User: The target is Immunity protein 51 of a polymorphic toxin system, from Stackebrandtia.

Target sequence: MTDTSQNKGFTHVKMVTGGHGSSIILSAGGPADAHLAGVFAEFGLEGSGYDWQSAVAGRLALDGTGVPDGVAFDSEAGMFCAYGSDTSGLLRIGAVVEGRLADAESLRAALTEVREKDLWAD

Starting nanobody, numbered sequentially: EVQLVESGGGVVQPGGSLRLSCAASGSISNIFQMAWYRQAPGKQRELVALIRSRGPTESADSVKGRFTISRVNAKDTVYLQMNSLRPEDTALYYCYMRSIDDDIVFEYWGQGTLVTVSS

Structure prediction before any mutation:
């Protein structure tokens, strides 16, 4: 099933339904995020799905928030993935990802926060 | 071009066990869900169990405690262990996978393997 439900404002992030909830997914290391490879490289990173998960944690920390209740991560090297039953929390995570895709300086700020607060995924 | 191939179906008595297997014929990038669905005669296809790439699983209430979905080492292979089988579990069981490559979500279905639970 191709999930075209999506969302308003998402250019590359996909939201799909499955199981008892939904997933927010970004394919990592492809055309959608190629322009950000240099930013990840400044931090010694490949730009994996794990690195995107770290970036999300950094941005949430800068916002003074945490991972929404009912959201968990299922990222791999080639994809970022968040899932759960909290649809509004997942849409917020999707917006966080899209914001970093659109703004290299914002991604750099998120990764700086990860490094300062030791918020690396895994 | 990639095919999902199921195996392990057959005829079994009530209370028996079967283990279904499914493998992809080629490599699939970024599989984020693997699942088993079933379709009994006269019924719509229903989700039986689902496993995510890092291991969390979900099952239909009707099979909870009896069926276990699993995968091996993050490979393109998924299993369904079916214990305490009942006649109402008789159905064609389909393997299902979803993946993402760039901005495209892909779906893959197997041809199905028949499970018959009969005295």
């Amino acid at each position: 099933m191709t999930d075209t439900s999506q969302n308003k404002g998402f250019t590359h992030v996909k939201m799909v339904t499955g199981g008892h909830g939904s997933s927010i997914i970004l394919s990592a290391g492809g055309p959608a995020d190629a322009h950000l490879a240099g930013v990840f490289a400044e931090f010694g990173l490949e730009g994996s799905g794990y690195d995107w998960q770290s970036a999300v944690a950094g941005r949430l920390a800068l916002d003074g928030t945490g991972v929404p209740d009912g959201v968990a991560f299922d990222s791999e090297a080639g994809m970022f993935c968040a899932y759960g039953s909290d649809t509004s929390g997942l849409l917020r995570i999707g917006a966080v990802v899209e914001g970093r895709l659109a703004d290299a300086e914002s991604l750099r700020a998120a990764l700086t926060e990860v490094r300062e607060k030791d918020l690396w995924a895994d | 071009e990639v095919q999902l191939v199921e195996s392990g179906g057959g005829v079994v008595q009530p209370g028996g066990s079967l283990r279904l297997s499914c493998a992809a014929s080629g490599s699939i990038s970024n599989i984020f869900q693997m699942a088993w669905y079933r379709q009994a005669p006269g019924k719509q296809r229903e989700l039986v169990a689902l496993i995510r790439s890092r291991g969390p699983t979900e099952s239909a209430d009707s099979v909870k405690g009896r069926f276990t979905i699993s995968r091996v080492n993050a490979k393109d292979t998924v299993y369904l262990q079916m214990n305490s089988l009942r006649p109402e579990d008789t159905a064609l069981y389909y393997c299902y996978m979803r993946s993402i490559d760039d901005d495209i979500v892909f779906e893959y279905w197997g041809q199905g393997t028949l499970v018959t639970v009969s005295s």

Expert: The structures and binding effects that follow may be plausible, but all are predictions rather than measurements.

User: What does mutating the nanobody's phenylalanine 32 to tyrosine do?

Expert: It is predicted to diminish binding sharply. Phe32, in CDR1, rests against the target's Val16, Ile25 and Met79, and the mutant has no reliable placement. That greasy patch probably cannot accommodate a hydroxyl.

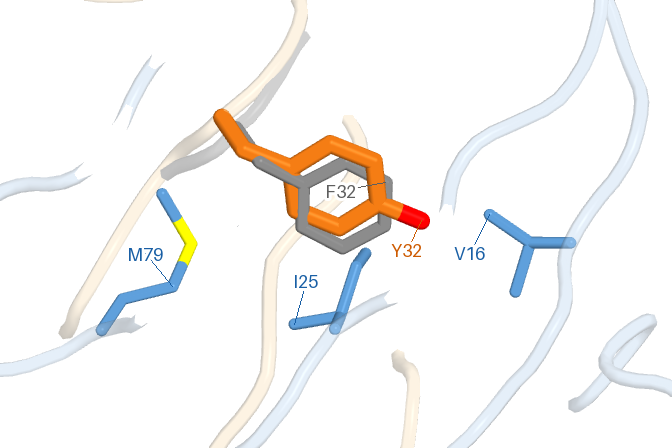
Phenylalanine 32 (gray) to tyrosine (orange), with target residues Val16, Ile25 and Met79 in blue. Only one of the repeated predictions is pictured each time, with dashes for its possible hydrogen bonds; the discussion ignores those that don't recur across predictions.

User: And arginine 52 to tyrosine, in CDR2?

Expert: Predicted binding is about unchanged, so the baseline stays. Tyrosine gives up a hydrogen bond to the target's Ser23 but still lies against its Asp74 and Tyr83, suggesting that bulk matters more here than that bond.

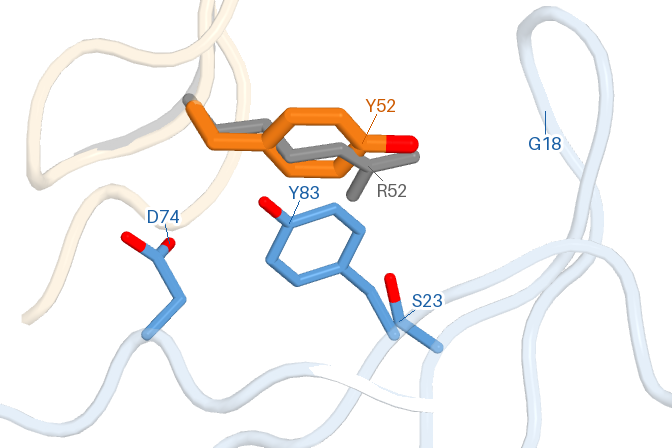
Arginine 52 to tyrosine, with target Ser23, Asp74 and Tyr83.

User: What about aspartate 101 to tyrosine with valine 105 to asparagine, in CDR3?

Expert: This mutant is far less likely to bind, by the model, which cannot place it with confidence. Asp101 only grazes the target's Ser27, while Val105 sits against its Lys14 and Val16. Losing that nonpolar contact could hurt, but either mutation may be responsible.

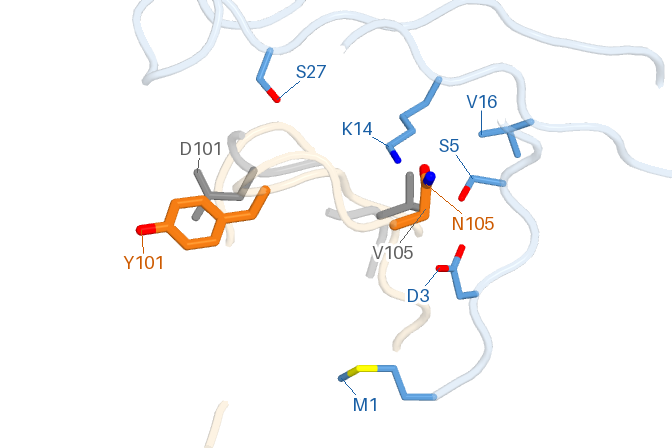
Aspartate 101 to tyrosine and valine 105 to asparagine, with target Lys14, Val16 and Ser27.

User: Leucine 50 to serine?

Expert: It underperforms in silico. Leucine brushes the target's Gly19, and serine its His20. Although binder Leu47 gains contact with Gly19, binder Ser53 and Glu58 lose hydrogen bonds to the target backbone, so leucine may brace CDR2.

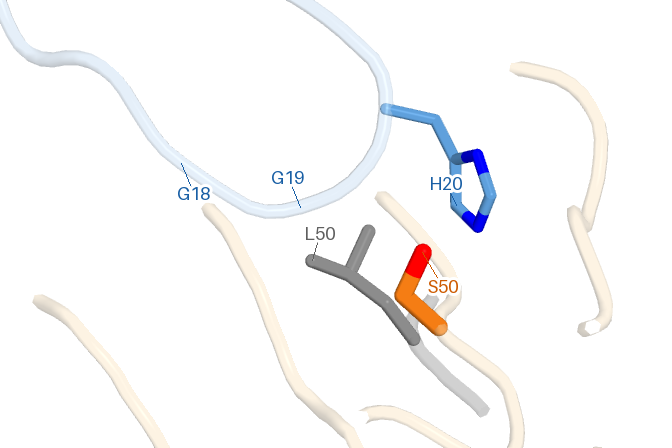
Leucine 50 to serine, with target Gly19 and His20.

User: How does phenylalanine 32 to arginine fare?

Expert: It is computed to be strongly unfavorable, and no trustworthy complex emerges. Burying a charge against the target's Val16, Ile25 and Met79 would probably be costly.

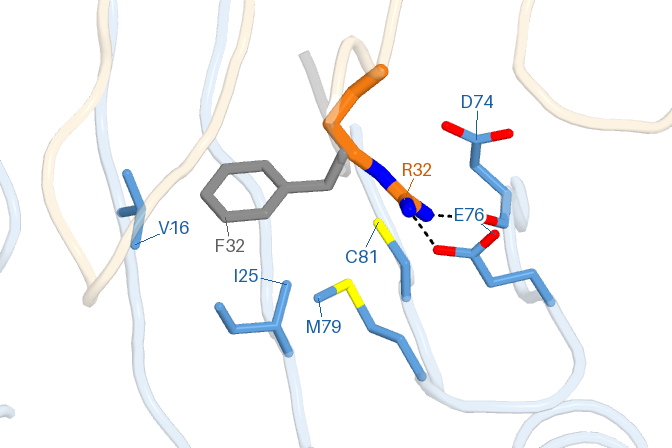
Phenylalanine 32 to arginine, with target Val16, Ile25 and Met79.

User: Phenylalanine 32 to isoleucine, together with serine 59 to alanine?

Expert: The pair underperforms badly in silico, leaving the binding mode uncertain. Ser59 in CDR2 only skims the target's His20, so I suspect position 32, though it is not isolated. Isoleucine is hydrophobic but may not fill the ring's space.

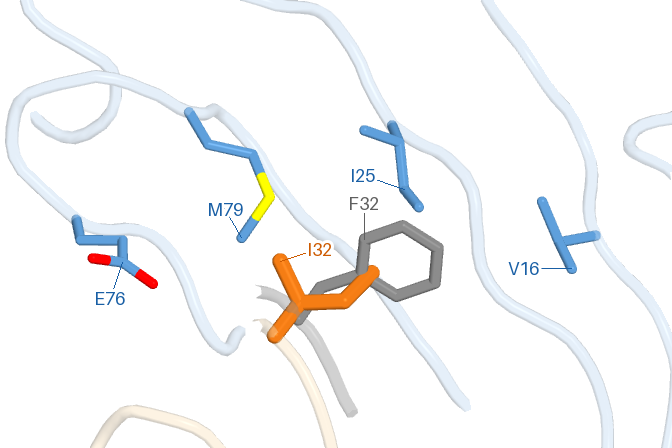
Phenylalanine 32 to isoleucine, with target Val16, Ile25 and Met79.

User: What if CDR2 takes arginine 54 to isoleucine and proline 56 to isoleucine?

Expert: A large drop in binding is predicted. Ile54 retains the backbone hydrogen bond to the target's Asp74 but cannot reproduce arginine's bond to its Tyr50. Ile56 largely loses proline's contact with target Tyr83. Either loss could matter, as could proline's rigidity.

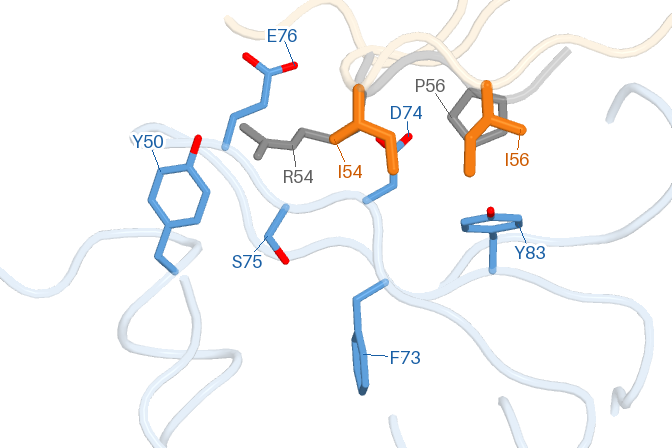
Arginine 54 and proline 56, each to isoleucine, with target Tyr50, Asp74 and Tyr83.

User: Isoleucine 31 to glycine plus arginine 98 to threonine?

Expert: By the model, this mutant is much less likely to bind. Arg98 in CDR3 touches the target's Val16 and hydrogen-bonds to its Thr17 backbone, and the shorter threonine does neither. Position 31 remains marginal, but neighboring Asn30 lets go of target Gly78 and Met79, perhaps because glycine loosens CDR1. A new salt bridge from binder Lys75 to target Glu76 does not compensate.

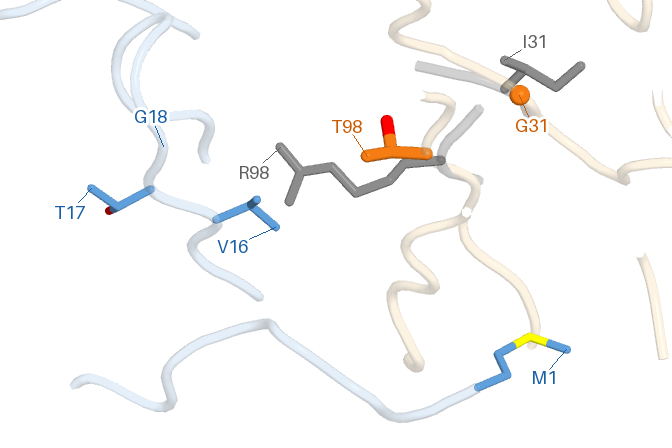
Isoleucine 31 to glycine and arginine 98 to threonine, with target Val16 and Thr17.

User: Glutamine 33 to leucine with serine 53 to alanine?

Expert: This mutant outperforms in silico and becomes the baseline. Leu33 drops glutamine's faint contacts with the target's Gly18 and Ser23. Ala53 forfeits the hydroxyl's hydrogen bonds to target Asp74 and Glu76, but keeps its backbone bond to the former and contact with the latter. Binder Leu50 replaces Glu58 against target His20. These contacts do not readily explain the gain, and neither mutation can be credited alone.

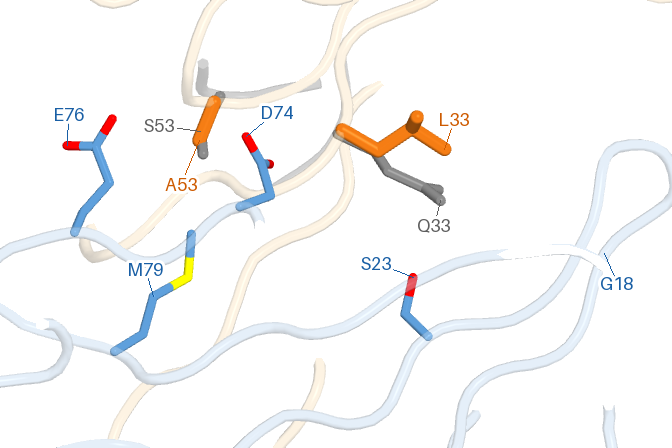
Glutamine 33 to leucine and serine 53 to alanine, with target Gly18, Ser23, Asp74 and Glu76.

User: From there, aspartate 103 to lysine and tyrosine 108 to phenylalanine?

Expert: The combination is computed to be very unfavorable. Lys103 loses aspartate's hydrogen bond to the target's His12 and brings positive charge near its Lys14. Binder Ile100 also slips off target Met79. Position 108 makes no lasting target contact with either residue, so lysine is the likelier cause.

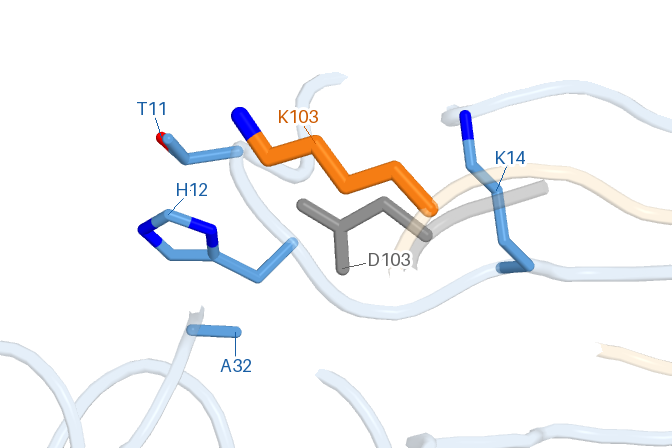
Aspartate 103 to lysine, with target His12 and Lys14.

User: Arginine 98 to proline with isoleucine 100 to leucine?

Expert: Together they are predicted to diminish binding greatly. Arg98 hydrogen-bonds to the target's Thr4 in this baseline, whereas proline makes no stable contact and may distort CDR3. Leu100 keeps target Ile25, Ser27 and Met79 but trades Lys14 for Leu26. Their separate effects are unknown.

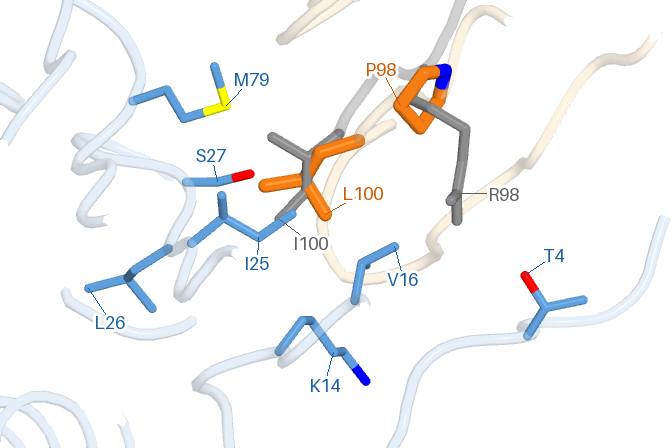
Arginine 98 to proline and isoleucine 100 to leucine, with target Thr4, Lys14, Ile25, Leu26, Ser27 and Met79.

User: What about aspartate 103 to asparagine?

Expert: It is predicted to boost binding, and joins Leu33 and Ala53 in the baseline. Asn103 keeps the backbone bond to the target's Lys14, and now hydrogen-bonds to the backbone of its His12 and Ser27 while nestling against Pro31. Unlike aspartate's carboxylate, the amide can donate to backbone carbonyls, which may outweigh a few contacts lost elsewhere.

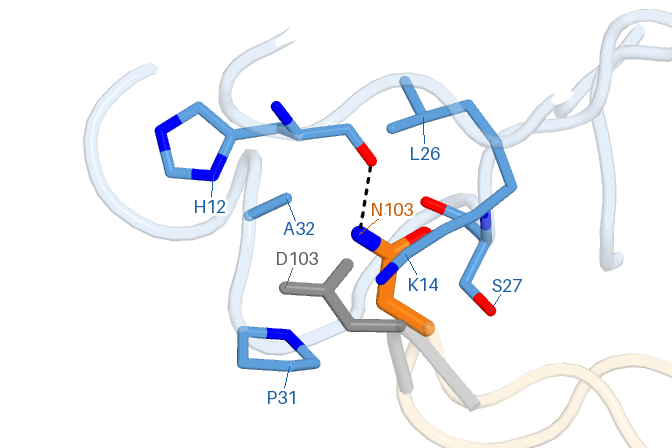
Aspartate 103 to asparagine, with target His12, Lys14, Ser27 and Pro31.

User: Isoleucine 104 to valine?

Expert: It performs about the same in silico, so Ile104 stays. Both side chains lean on the target's Asp3. Some nearby hydrogen bonds disappear while binder Val105 regains target Val16, with little net effect.

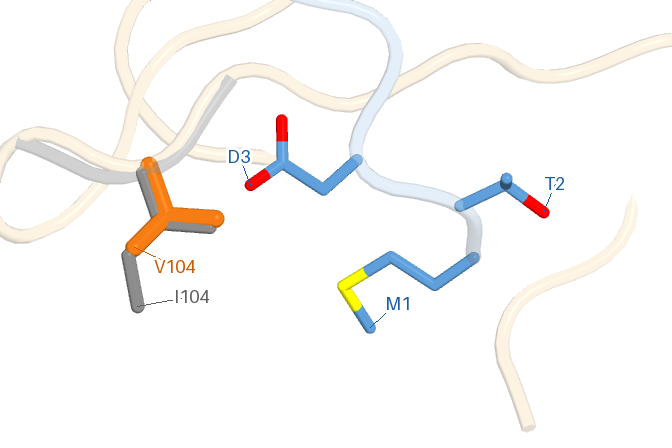
Isoleucine 104 to valine, with target Asp3.

User: Arginine 52 to tyrosine combined with asparagine 103 to glutamine?

Expert: The model finds this mutant far less likely to bind. Tyr52 loses hydrogen bonds to the target's Ser23 and His20 backbone. Gln103 still bonds to target His12 and Ser27 but loses Lys14 and Pro31, and binder Arg98 releases target Thr4. Tyr52 alone was neutral earlier, which points to glutamine's extra length, although the baseline has since changed.

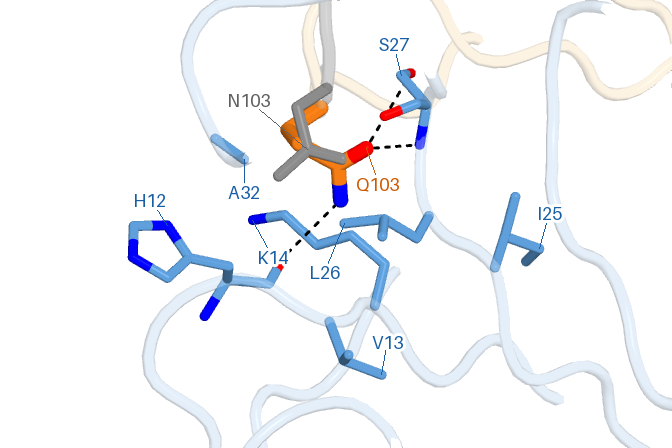
Asparagine 103 to glutamine, with target His12, Lys14 and Ser27.

User: Isoleucine 31 to phenylalanine?

Expert: This is computed to be unfavorable. Either residue only brushes the target's Met79, so the ring adds no grip. Binder Ile100 and Glu107 lose contact with target Ser27 and Thr4, respectively, for reasons the local contacts leave unclear.

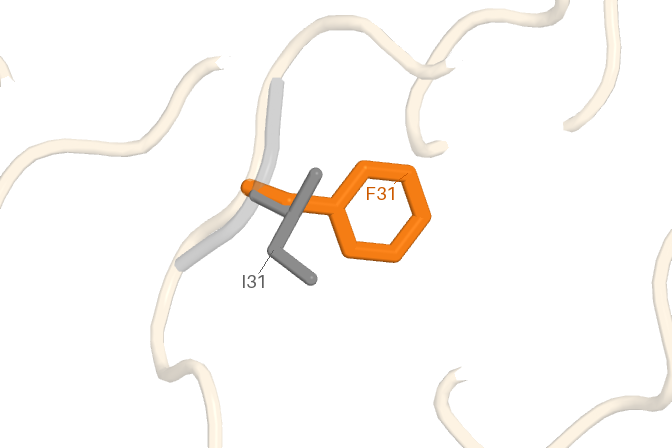
Isoleucine 31 to phenylalanine, with no target residue close enough to be drawn.

User: Arginine 52 to glycine and isoleucine 104 to glutamate?

Expert: The mutant underperforms by a wide margin in silico. Glycine abandons arginine's hydrogen bonds to the target's His20 and Ser23 and its contact with Tyr83. Glu104 leaves target Asp3, plausibly through charge repulsion. Either mutation could account for the drop.

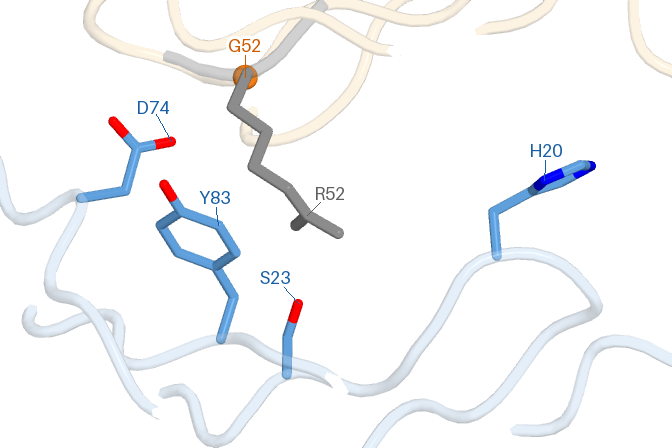
Arginine 52 to glycine, with target His20, Ser23, Asp74 and Tyr83.

User: Which design comes out best overall?

Expert: The one carrying glutamine 33 to leucine, serine 53 to alanine and aspartate 103 to asparagine. It far outperforms the starting nanobody in silico, with a confidently modelled interface.

Final sequence: EVQLVESGGGVVQPGGSLRLSCAASGSISNIFLMAWYRQAPGKQRELVALIRARGPTESADSVKGRFTISRVNAKDTVYLQMNSLRPEDTALYYCYMRSIDDNIVFEYWGQGTLVTVSS

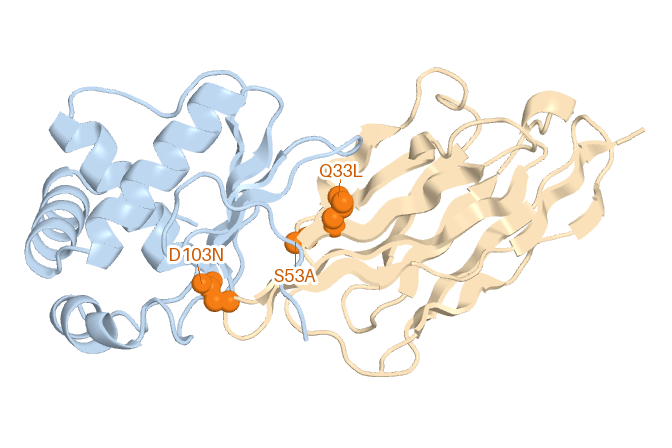
The final complex, with the target pale blue, the binder pale orange and the side chains that differ from the start as orange spheres.

User: What does this target want from a binder?

Expert: The predictions favor a hydrophobic center, with binder Phe32 against the target's Val16, Ile25 and Met79, and binder Ile100 alongside. Position 103 does best with asparagine, a short amide that bonds to the target backbone at His12 and Ser27.

In CDR2, they favor leucine at 50, a large side chain at 52 against target Tyr83, and backbone bonds from 53 and 54 to target Asp74. Alanine at 53 works, at least when paired with Leu33. In CDR3, isoleucine or valine suits 104. Binder Arg54, Pro56, Arg98 and Val105 seem worth keeping, though each was changed only in a pair.

The predictions argue against a hydroxyl or charge at 32, serine at 50 and phenylalanine at 31. On the weaker evidence of paired mutations, they also disfavor isoleucine at 32, glycine at 52, lysine or glutamine at 103, and an acid at 104 beside the target's Asp3.